# Designing a minibinder for a YxiE-like universal stress protein

The target is the universal stress protein YxiE-like from Ascidiacea.

Target sequence: MKVLVAVDPSNIAEGAFDWYIKNVHQPDNEIVVCHQAEQPKLPTLGHGGAFPAEEIARIMTEHNKTLADLENQYTMKSKQAKKSKVVVETTEGKPGQAIVKLAEKSQVDLIVMGTRGQGAIRRTILGSVSDYVLHHTKIPVLICHG

Starting minibinder: DRRRERRERIEELYERLRKEKPDLDDSEGVYVELSEDKLIIVVDGDDDEPEERAELLVEMIEEFAEDRRDRRRRRRRRRRRRRRRRR

Co-folded model of the target and the binder:
Amino acid sequence: MKVLVAVDPSNIAEGAFDWYIKNVHQPDNEIVVCHQAEQPKLPTLGHGGAFPAEEIARIMTEHNKTLADLENQYTMKSKQAKKSKVVVETTEGKPGQAIVKLAEKSQVDLIVMGTRGQGAIRRTILGSVSDYVLHHTKIPVLICHG
Amino acid sequence: DRRRERRERIEELYERLRKEKPDLDDSEGVYVELSEDKLIIVVDGDDDEPEERAELLVEMIEEFAEDRRDRRRRRRRRRRRRRRRRR
């Protein structure tokens, strides 16, 4: 079975990955660990003025470091699976759309995502990314309520 | 046929998951939404599933995934047969 695990820097996402590995993962499964980041938001100053290049470079450097750290984290964690791939990138569109596109292109059988545990499991409040994924694909979705 | 048997198996696995927690209220355990072409599972990430329940979840996911793959293969075969008989 081929499984996409959608992650971010949060402990909730790490908990969902760990839960999948412990409870659902089988030796023959192939996993794709995926993060589709939004473009970094640039602060606006004086409406129509450009930011100093140094500040823009600092923002981009922090963005890229966050993605690199996340990629390293899940490259190490995904060694628990015999067949794994880590895809951490910045999407030009919305993250949920990018996740669905990757899941369908990769022909995955299951999408795993984490969400914050506020309220009942039946009434779990989904983030915008999970909500989009759940409503825009027929691929089975496992939500790990953190 | 095989599709009907697989759908019956998926429904059987769903009912077994419910029987192990028949008193499950809105706020606890595993929630499963199952329809013809949709499977959504919500689990409590703070709790591990007992081995027997984890096996049921895995089997249900695998049967559902195989059903999806079989439907896609049947559509591809019908398209190829129509093209080969075209004049």
């Amino acid at each position: 079975m081929k499984v996409l695990v959608a992650v971010d820097p949060s402990n909730i996402a790490e908990g969902a990955f760990d839960w999948y590995i412990k409870n659902v993962h089988q030796p023959d499964n192939e996993i794709v660990v995926c993060h589709q980041a939004e473009q970094p938001k640039l602060p606006t100053l004086g409406h129509g003025g450009a930011f100093p290049a140094e500040e823009i470079a600092r923002i981009m450097t922090e963005h890229n470091k966050t993605l690199a750290d996340l990629e390293n984290q899940y490259t190490m964690k995904s060694k628990q699976a015999k067949k794994s791939k880590v895809v951490v990138e910045t999407t030009e569109g919305k993250p949920g759309q990018a996740i669905v596109k990757l899941a369908e292109k990769s022909q995955v059988d299951l999408i795993v995502m984490g969400t914050r545990g506020q309220g009942a499991i039946r009434r779990t409040i989904l983030g915008s990314v999970s909500d989009y994924v759940l409503h825009h694909t027929k691929i089975p979705v496992l939500i790990c309520h953190g | 046929d095989r599709r009907r048997e697989r759908r019956e198996r998926i429904e059987e696995l769903y009912e077994r998951l419910r029987k192990e927690k028949p008193d499950l209220d809105d706020s606890e355990g595993v929630y499963v939404e199952l329809s013809e072409d949709k499977l959504i599972i919500v689990v409590d990430g703070d709790d591990d599933e007992p081995e027997e329940r984890a096996e049921l979840l895995v089997e249900m996911i695998e049967e559902f995934a195989e059903d999806r793959r079989d439907r896609r293969r049947r559509r591809r075969r019908r398209r190829r047969r129509r093209r080969r008989r075209r004049r």

All structures and binding changes here are a computational model's predictions, not measurements.

## The second strand and nearby loops

With D26V+G29R+V42E in place, the binder appeared to match the starting design in predicted binding. On the binder's second strand, E42 traded valine's packing against target I121 and I143 for a hydrogen bond to target H145, perhaps an even exchange. Both loop mutations made little contact, and the start remained the incumbent, the best design so far.

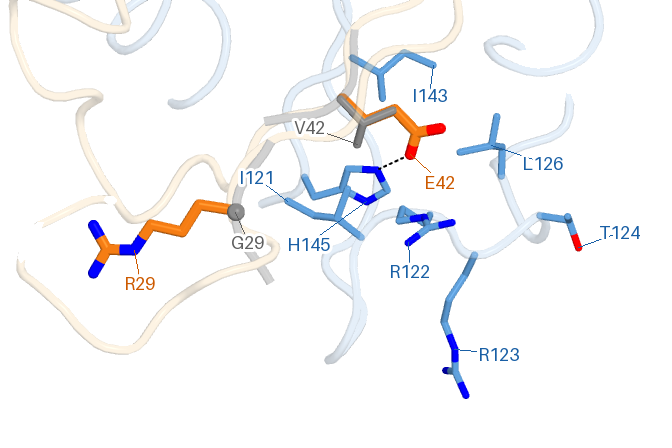
V42E and G29R near target I121, I143 and H145, with old side chains gray, new ones orange and target residues blue. Dashes in these pictures mark polar contacts in a single prediction; the text counts only contacts that most of the models share.

According to the model, L13V+D26V+D48P likely weakened binding. Binder loop residue D48 had formed a salt bridge with target K22 and a hydrogen bond to target N23. Proline's side chain can make neither, a plausible cause, since the other two positions had little contact to lose.

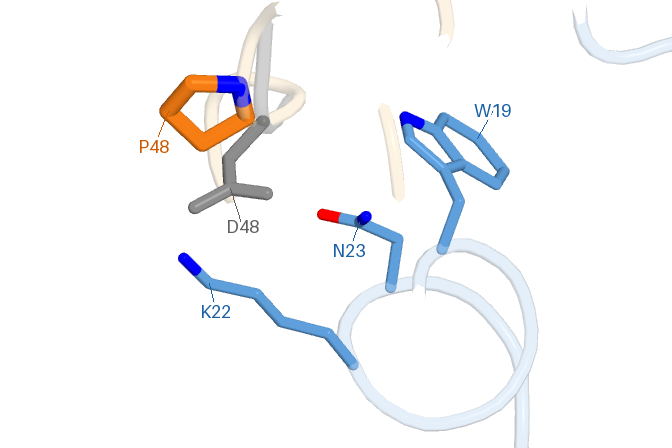
D48P beside target W19, K22 and N23.

S27T+Y31F+L39I gave a far looser predicted binder. Binder F31 still lay against target R122, and I39 kept leucine's packing on target P140 and backbone hydrogen bond to target V141. Binder D48 lost its bond to target N23, but the contacts hardly explained so large a drop.

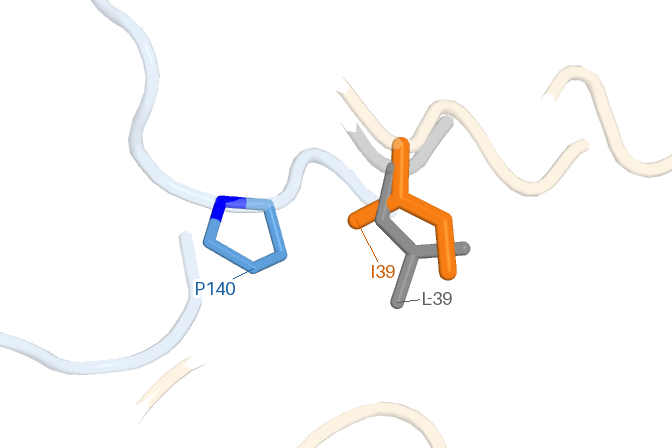
L39I next to target P140.

Following Y31W+D48Q+A54T, the binder was expected to hold about as tightly as the incumbent. Binder Q48 replaced the salt bridge to target K22 with a hydrogen bond, while W31 added packing on target I121 and T54 on target N23. Charge at position 48 seemed dispensable, at least with these additions.

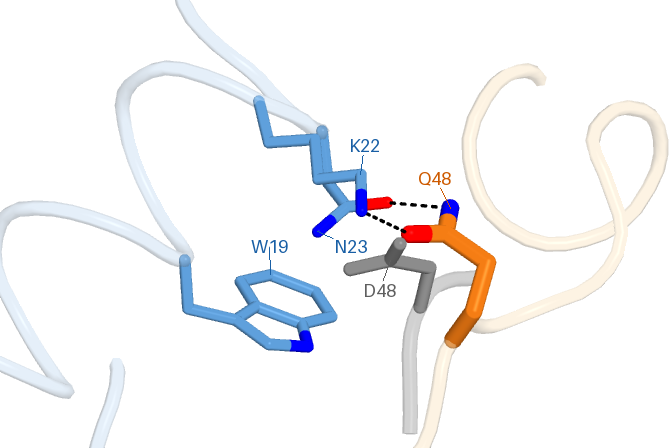
D48Q with target W19, K22 and N23.

## The strand pairing around target P140

With L39R+D44K+D48Y, predicted binding fell far below the incumbent's, and the model could not place the binder reliably. Binder L39 had rested on target P140, where the binder's second strand paired with a target strand. Arginine may suit that nonpolar spot poorly, though the other mutations could share the blame.

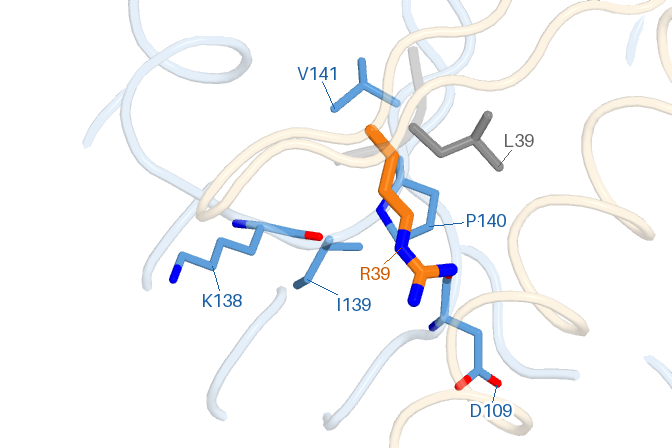
L39R overlaid on the incumbent's pose, near target K138, P140 and V141.

The model indicated that L39F+I41N+R72E likely cut binding sharply, again leaving the arrangement uncertain. Binder I41 had hydrogen-bonded through its backbone to target V141 and I143 and packed against target L142. Polar asparagine is a poor substitute for such packing and generally less suited to strands.

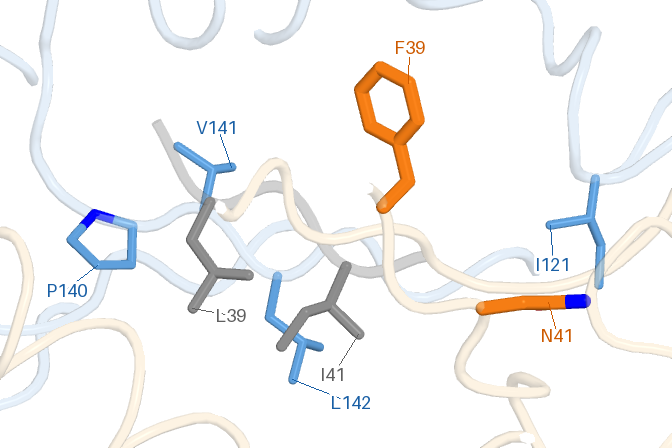
L39F and I41N overlaid on the incumbent's pose, by target P140, V141 and L142.

L39E+I41V+D44E was also predicted to be far looser, with no dependable docked structure. Glutamate put a charge where binder L39 had covered target P140, which may have been costly, but there were no trustworthy new contacts to check.

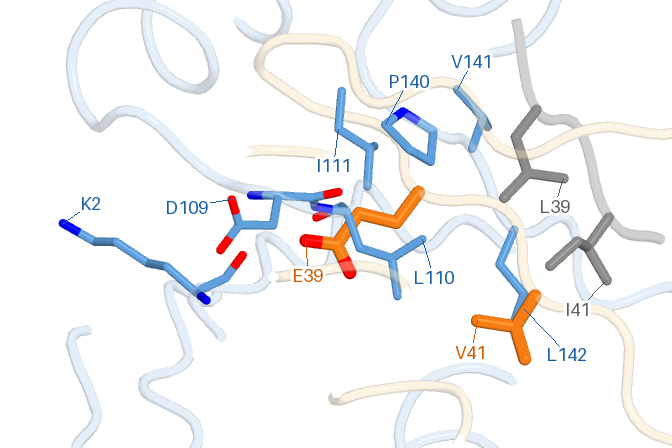
I41V and L39E overlaid on the incumbent's pose, near target D109, P140 and L142.

## Side chains along and beside the paired strand

Following Y31V+L57Y+R69W, the binder was expected to bind less tightly. Binder V31 still reached target R122 and added I121. On the second helix, however, Y57 found no lasting contact and W69 gave up arginine's salt bridge to target D109, a possible source of the loss.

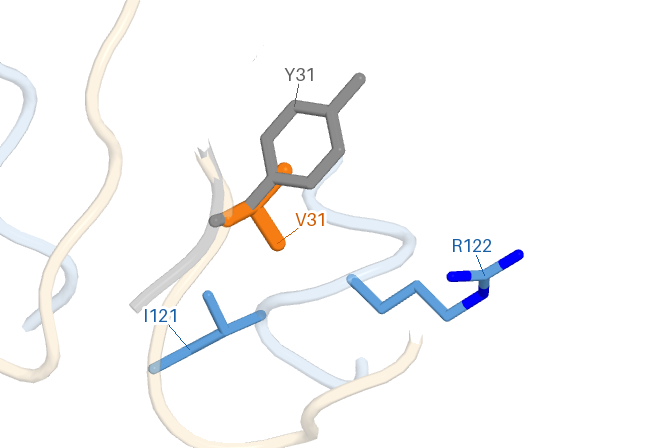
Y31V beside target I121 and R122.

With L39W+D48N+A54V in place, the modelled binder fell far short of the incumbent. Binder W39 preserved the contacts with target P140 and V141, and V54 packed on target N23. But N48 disengaged, and its binder neighbors D47 and E49 lost backbone hydrogen bonds to target W19 and N23. The added packing apparently could not make up for that loop.

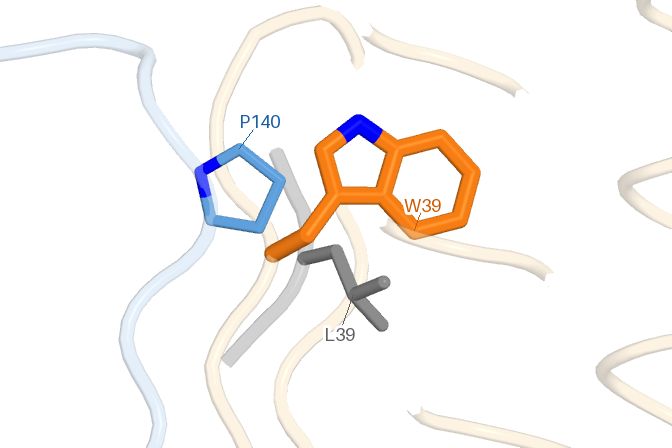
L39W against target P140.

From what the model said, L39I+V42E+V43A likely enhanced binding, and this became the incumbent. Binder E42 formed a salt bridge with target R123 and a hydrogen bond to target H145. A43 gave up valine's packing on target C144 but kept target W19 and the backbone pairing, while I39 eased off target P140. L39I and V42E had each appeared earlier without a gain, making the smaller residue 43 an appealing explanation, though it was not isolated.

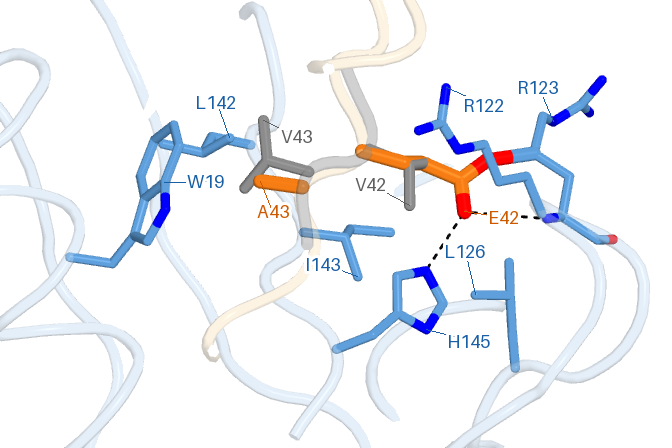
V43A and V42E among target W19, R123, I143 and H145.

I41V+D47K+A54Q came out on par with the new incumbent in predicted binding. Binder V41 retained isoleucine's strand contacts, K47 kept a backbone bond to target W19, and Q54 added a hydrogen bond to target N23. This tolerance suggested that I41V was not the main trouble in L39E+I41V+D44E.

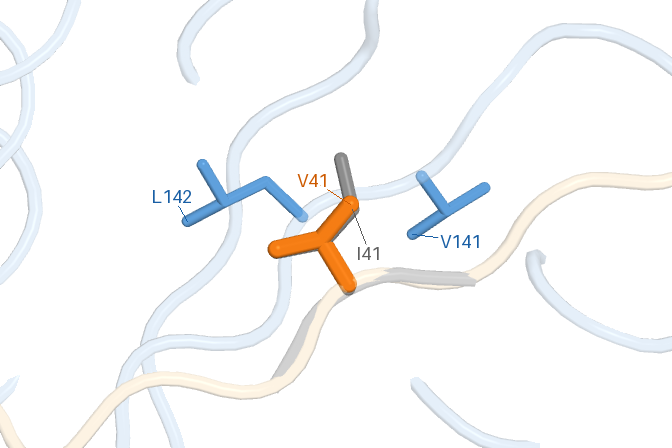
I41V beside target V141 and L142.

Following D44G+E49L+F64Q, predicted binding weakened. Binder L49 added packing on target W19 and N23, and Q64 stayed on target P140. However, G44 lost aspartate's backbone bond to target W19, and binder G45 lost its pairing with target H145. Flexible glycine may have frayed the strand's end.

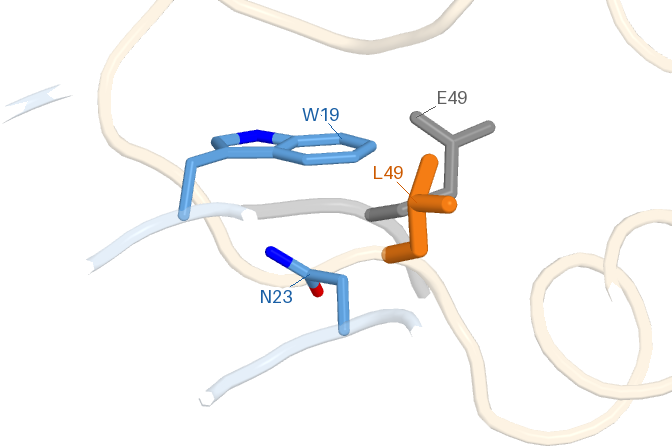
E49L near target W19 and N23.

With Y31R+E42F+F64Y, the modelled binder appeared to match the incumbent. Binder R31 left target R122, F42 swapped glutamate's polar bonds for packing on target T124 and I143, and Y64's hydroxyl could account for a new bond to the backbone of target K138. Position 42 seemed to accept either chemistry.

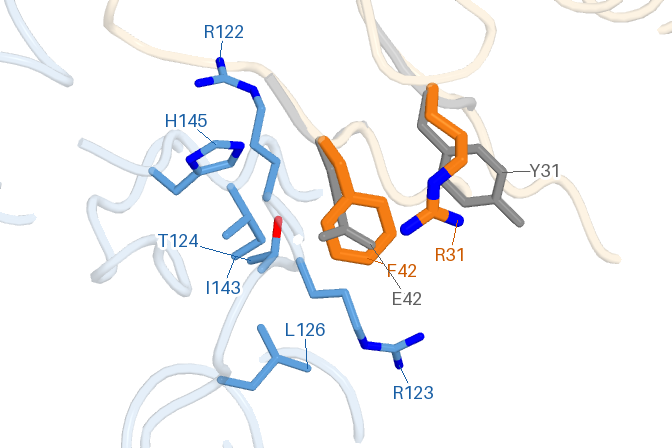
E42F and Y31R near target R122, R123, T124 and I143.

The model indicated that S27D+K38R+A65V likely strengthened binding, so these mutations were carried forward too. Binder R38 kept lysine's hydrogen bonds to the backbone of target L134 and T137 and added packing on target L134 and K138, despite the latter's like charge. V65 extended alanine's contact with target D109 to target M1, while D27 had no stable contact. The extra packing may explain the gain.

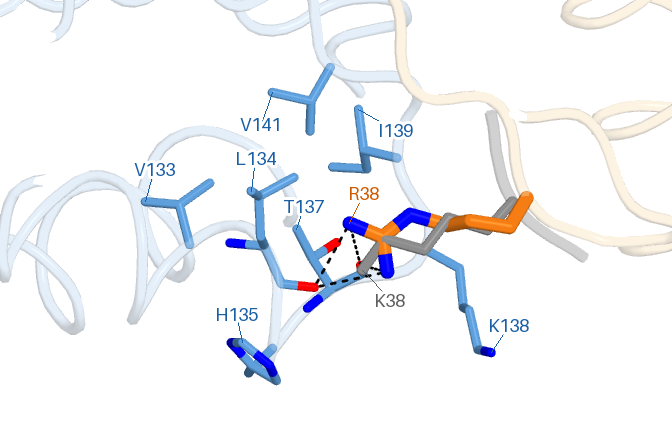
K38R beside target L134, T137 and K138.

## The surface around target W19 and N23

D48T+L57Y+V58K gave a much looser predicted binder. Binder T48 only grazed target K22 and N23, losing aspartate's polar bonds. In the helix, Y57 packed on target W19 as binder V30 lost that contact, and K58 kept valine's contact with target V24 but not Q26. The loosened loop was again a suspect.

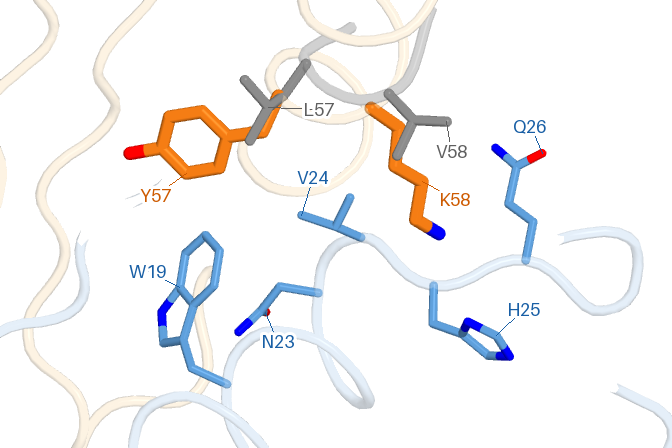
V58K and L57Y near target W19, V24 and Q26.

Following A43I+A54L+R68H, the binder was expected to bind far less tightly. All three side chains gained packing: I43 on target L142 and C144, L54 on target W19 and N23, and H68 on target P140. Yet binder V30 lost target W19, and R38 lost its bond to target T137. Extra bulk may have shifted the fit.

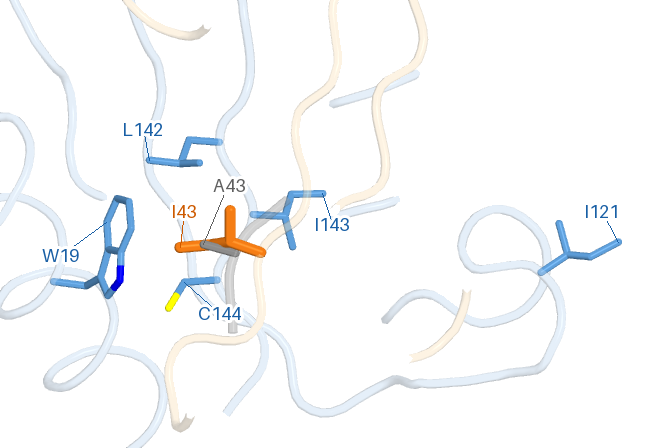
A43I among target W19, L142 and C144.

With G29R+E49V+A54L in place, the binder underperformed the incumbent in the prediction. R29 changed little. Binder L54 again pressed on target W19 and N23, while V49 lost the backbone bond to N23 and binder D47 lost its own to W19. Leucine may have crowded the loop, or valine reshaped it.

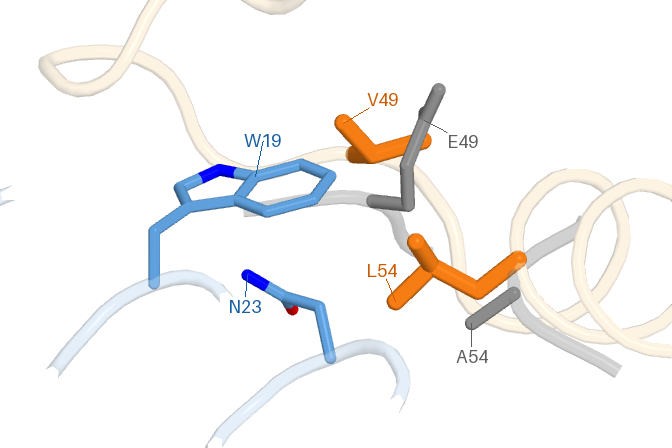
E49V and A54L beside target W19 and N23.

According to the model, A43I+G45M+R69H likely diminished binding greatly. Binder I43 again added packing, and M45 filled space around target G15, A16 and W19, but binder D44 and D47 lost their backbone bonds to W19. H69 also reduced the salt bridge with target D109 to a hydrogen bond. Crowding near target W19 was again a plausible cause.

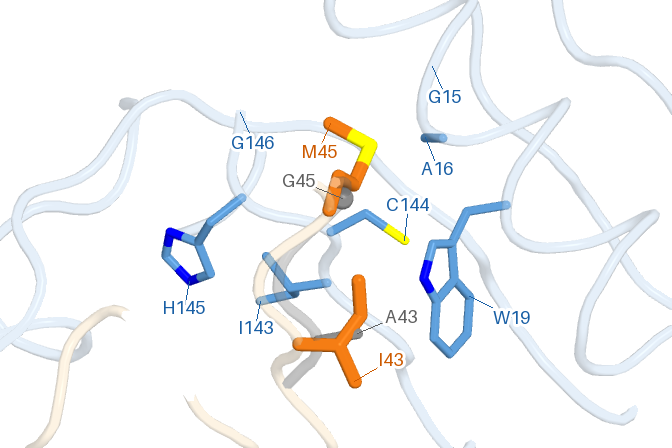
A43I and G45M near target G15, A16, W19 and C144.

## What this target wants

The best design carried L39I+V42E+V43A and S27D+K38R+A65V. It was predicted to bind better than the start, with a confidently modelled interface.

Final sequence: DRRRERRERIEELYERLRKEKPDLDDDEGVYVELSEDRIIIEADGDDDEPEERAELLVEMIEEFVEDRRDRRRRRRRRRRRRRRRRR

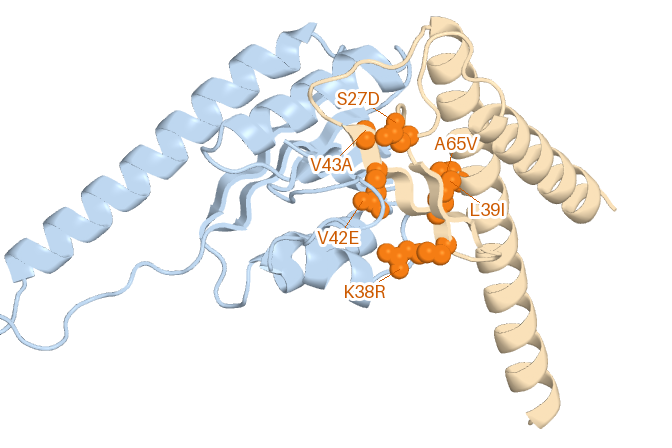
The final complex, with the target pale blue, the binder pale orange and side chains that differ from the start as orange spheres.

The predictions favor a binder strand whose backbone at 39, 41, 43 and 45 pairs with target V141, I143 and H145. They favor leucine or isoleucine at binder 39, isoleucine or valine at 41, alanine at 43 and glycine at 45. Position 42 is more permissive, taking valine, glutamate or phenylalanine.

Around that strand, they favor binder R38 reaching the backbone of target L134 and T137, and aspartate or glutamine at 48 engaging target K22. On the helix, they favor valines at 58 and 65, an aromatic at 64 over target P140, and R69 opposite target D109.

Mutations came in groups, so individual blame is uncertain. Still, the predictions argue against charged or aromatic residues at binder 39, glycine at 44, tyrosine at 57, and larger hydrophobic residues at 43, 45 and 54. Near target W19, preserving backbone hydrogen bonds appeared to matter more than adding bulk.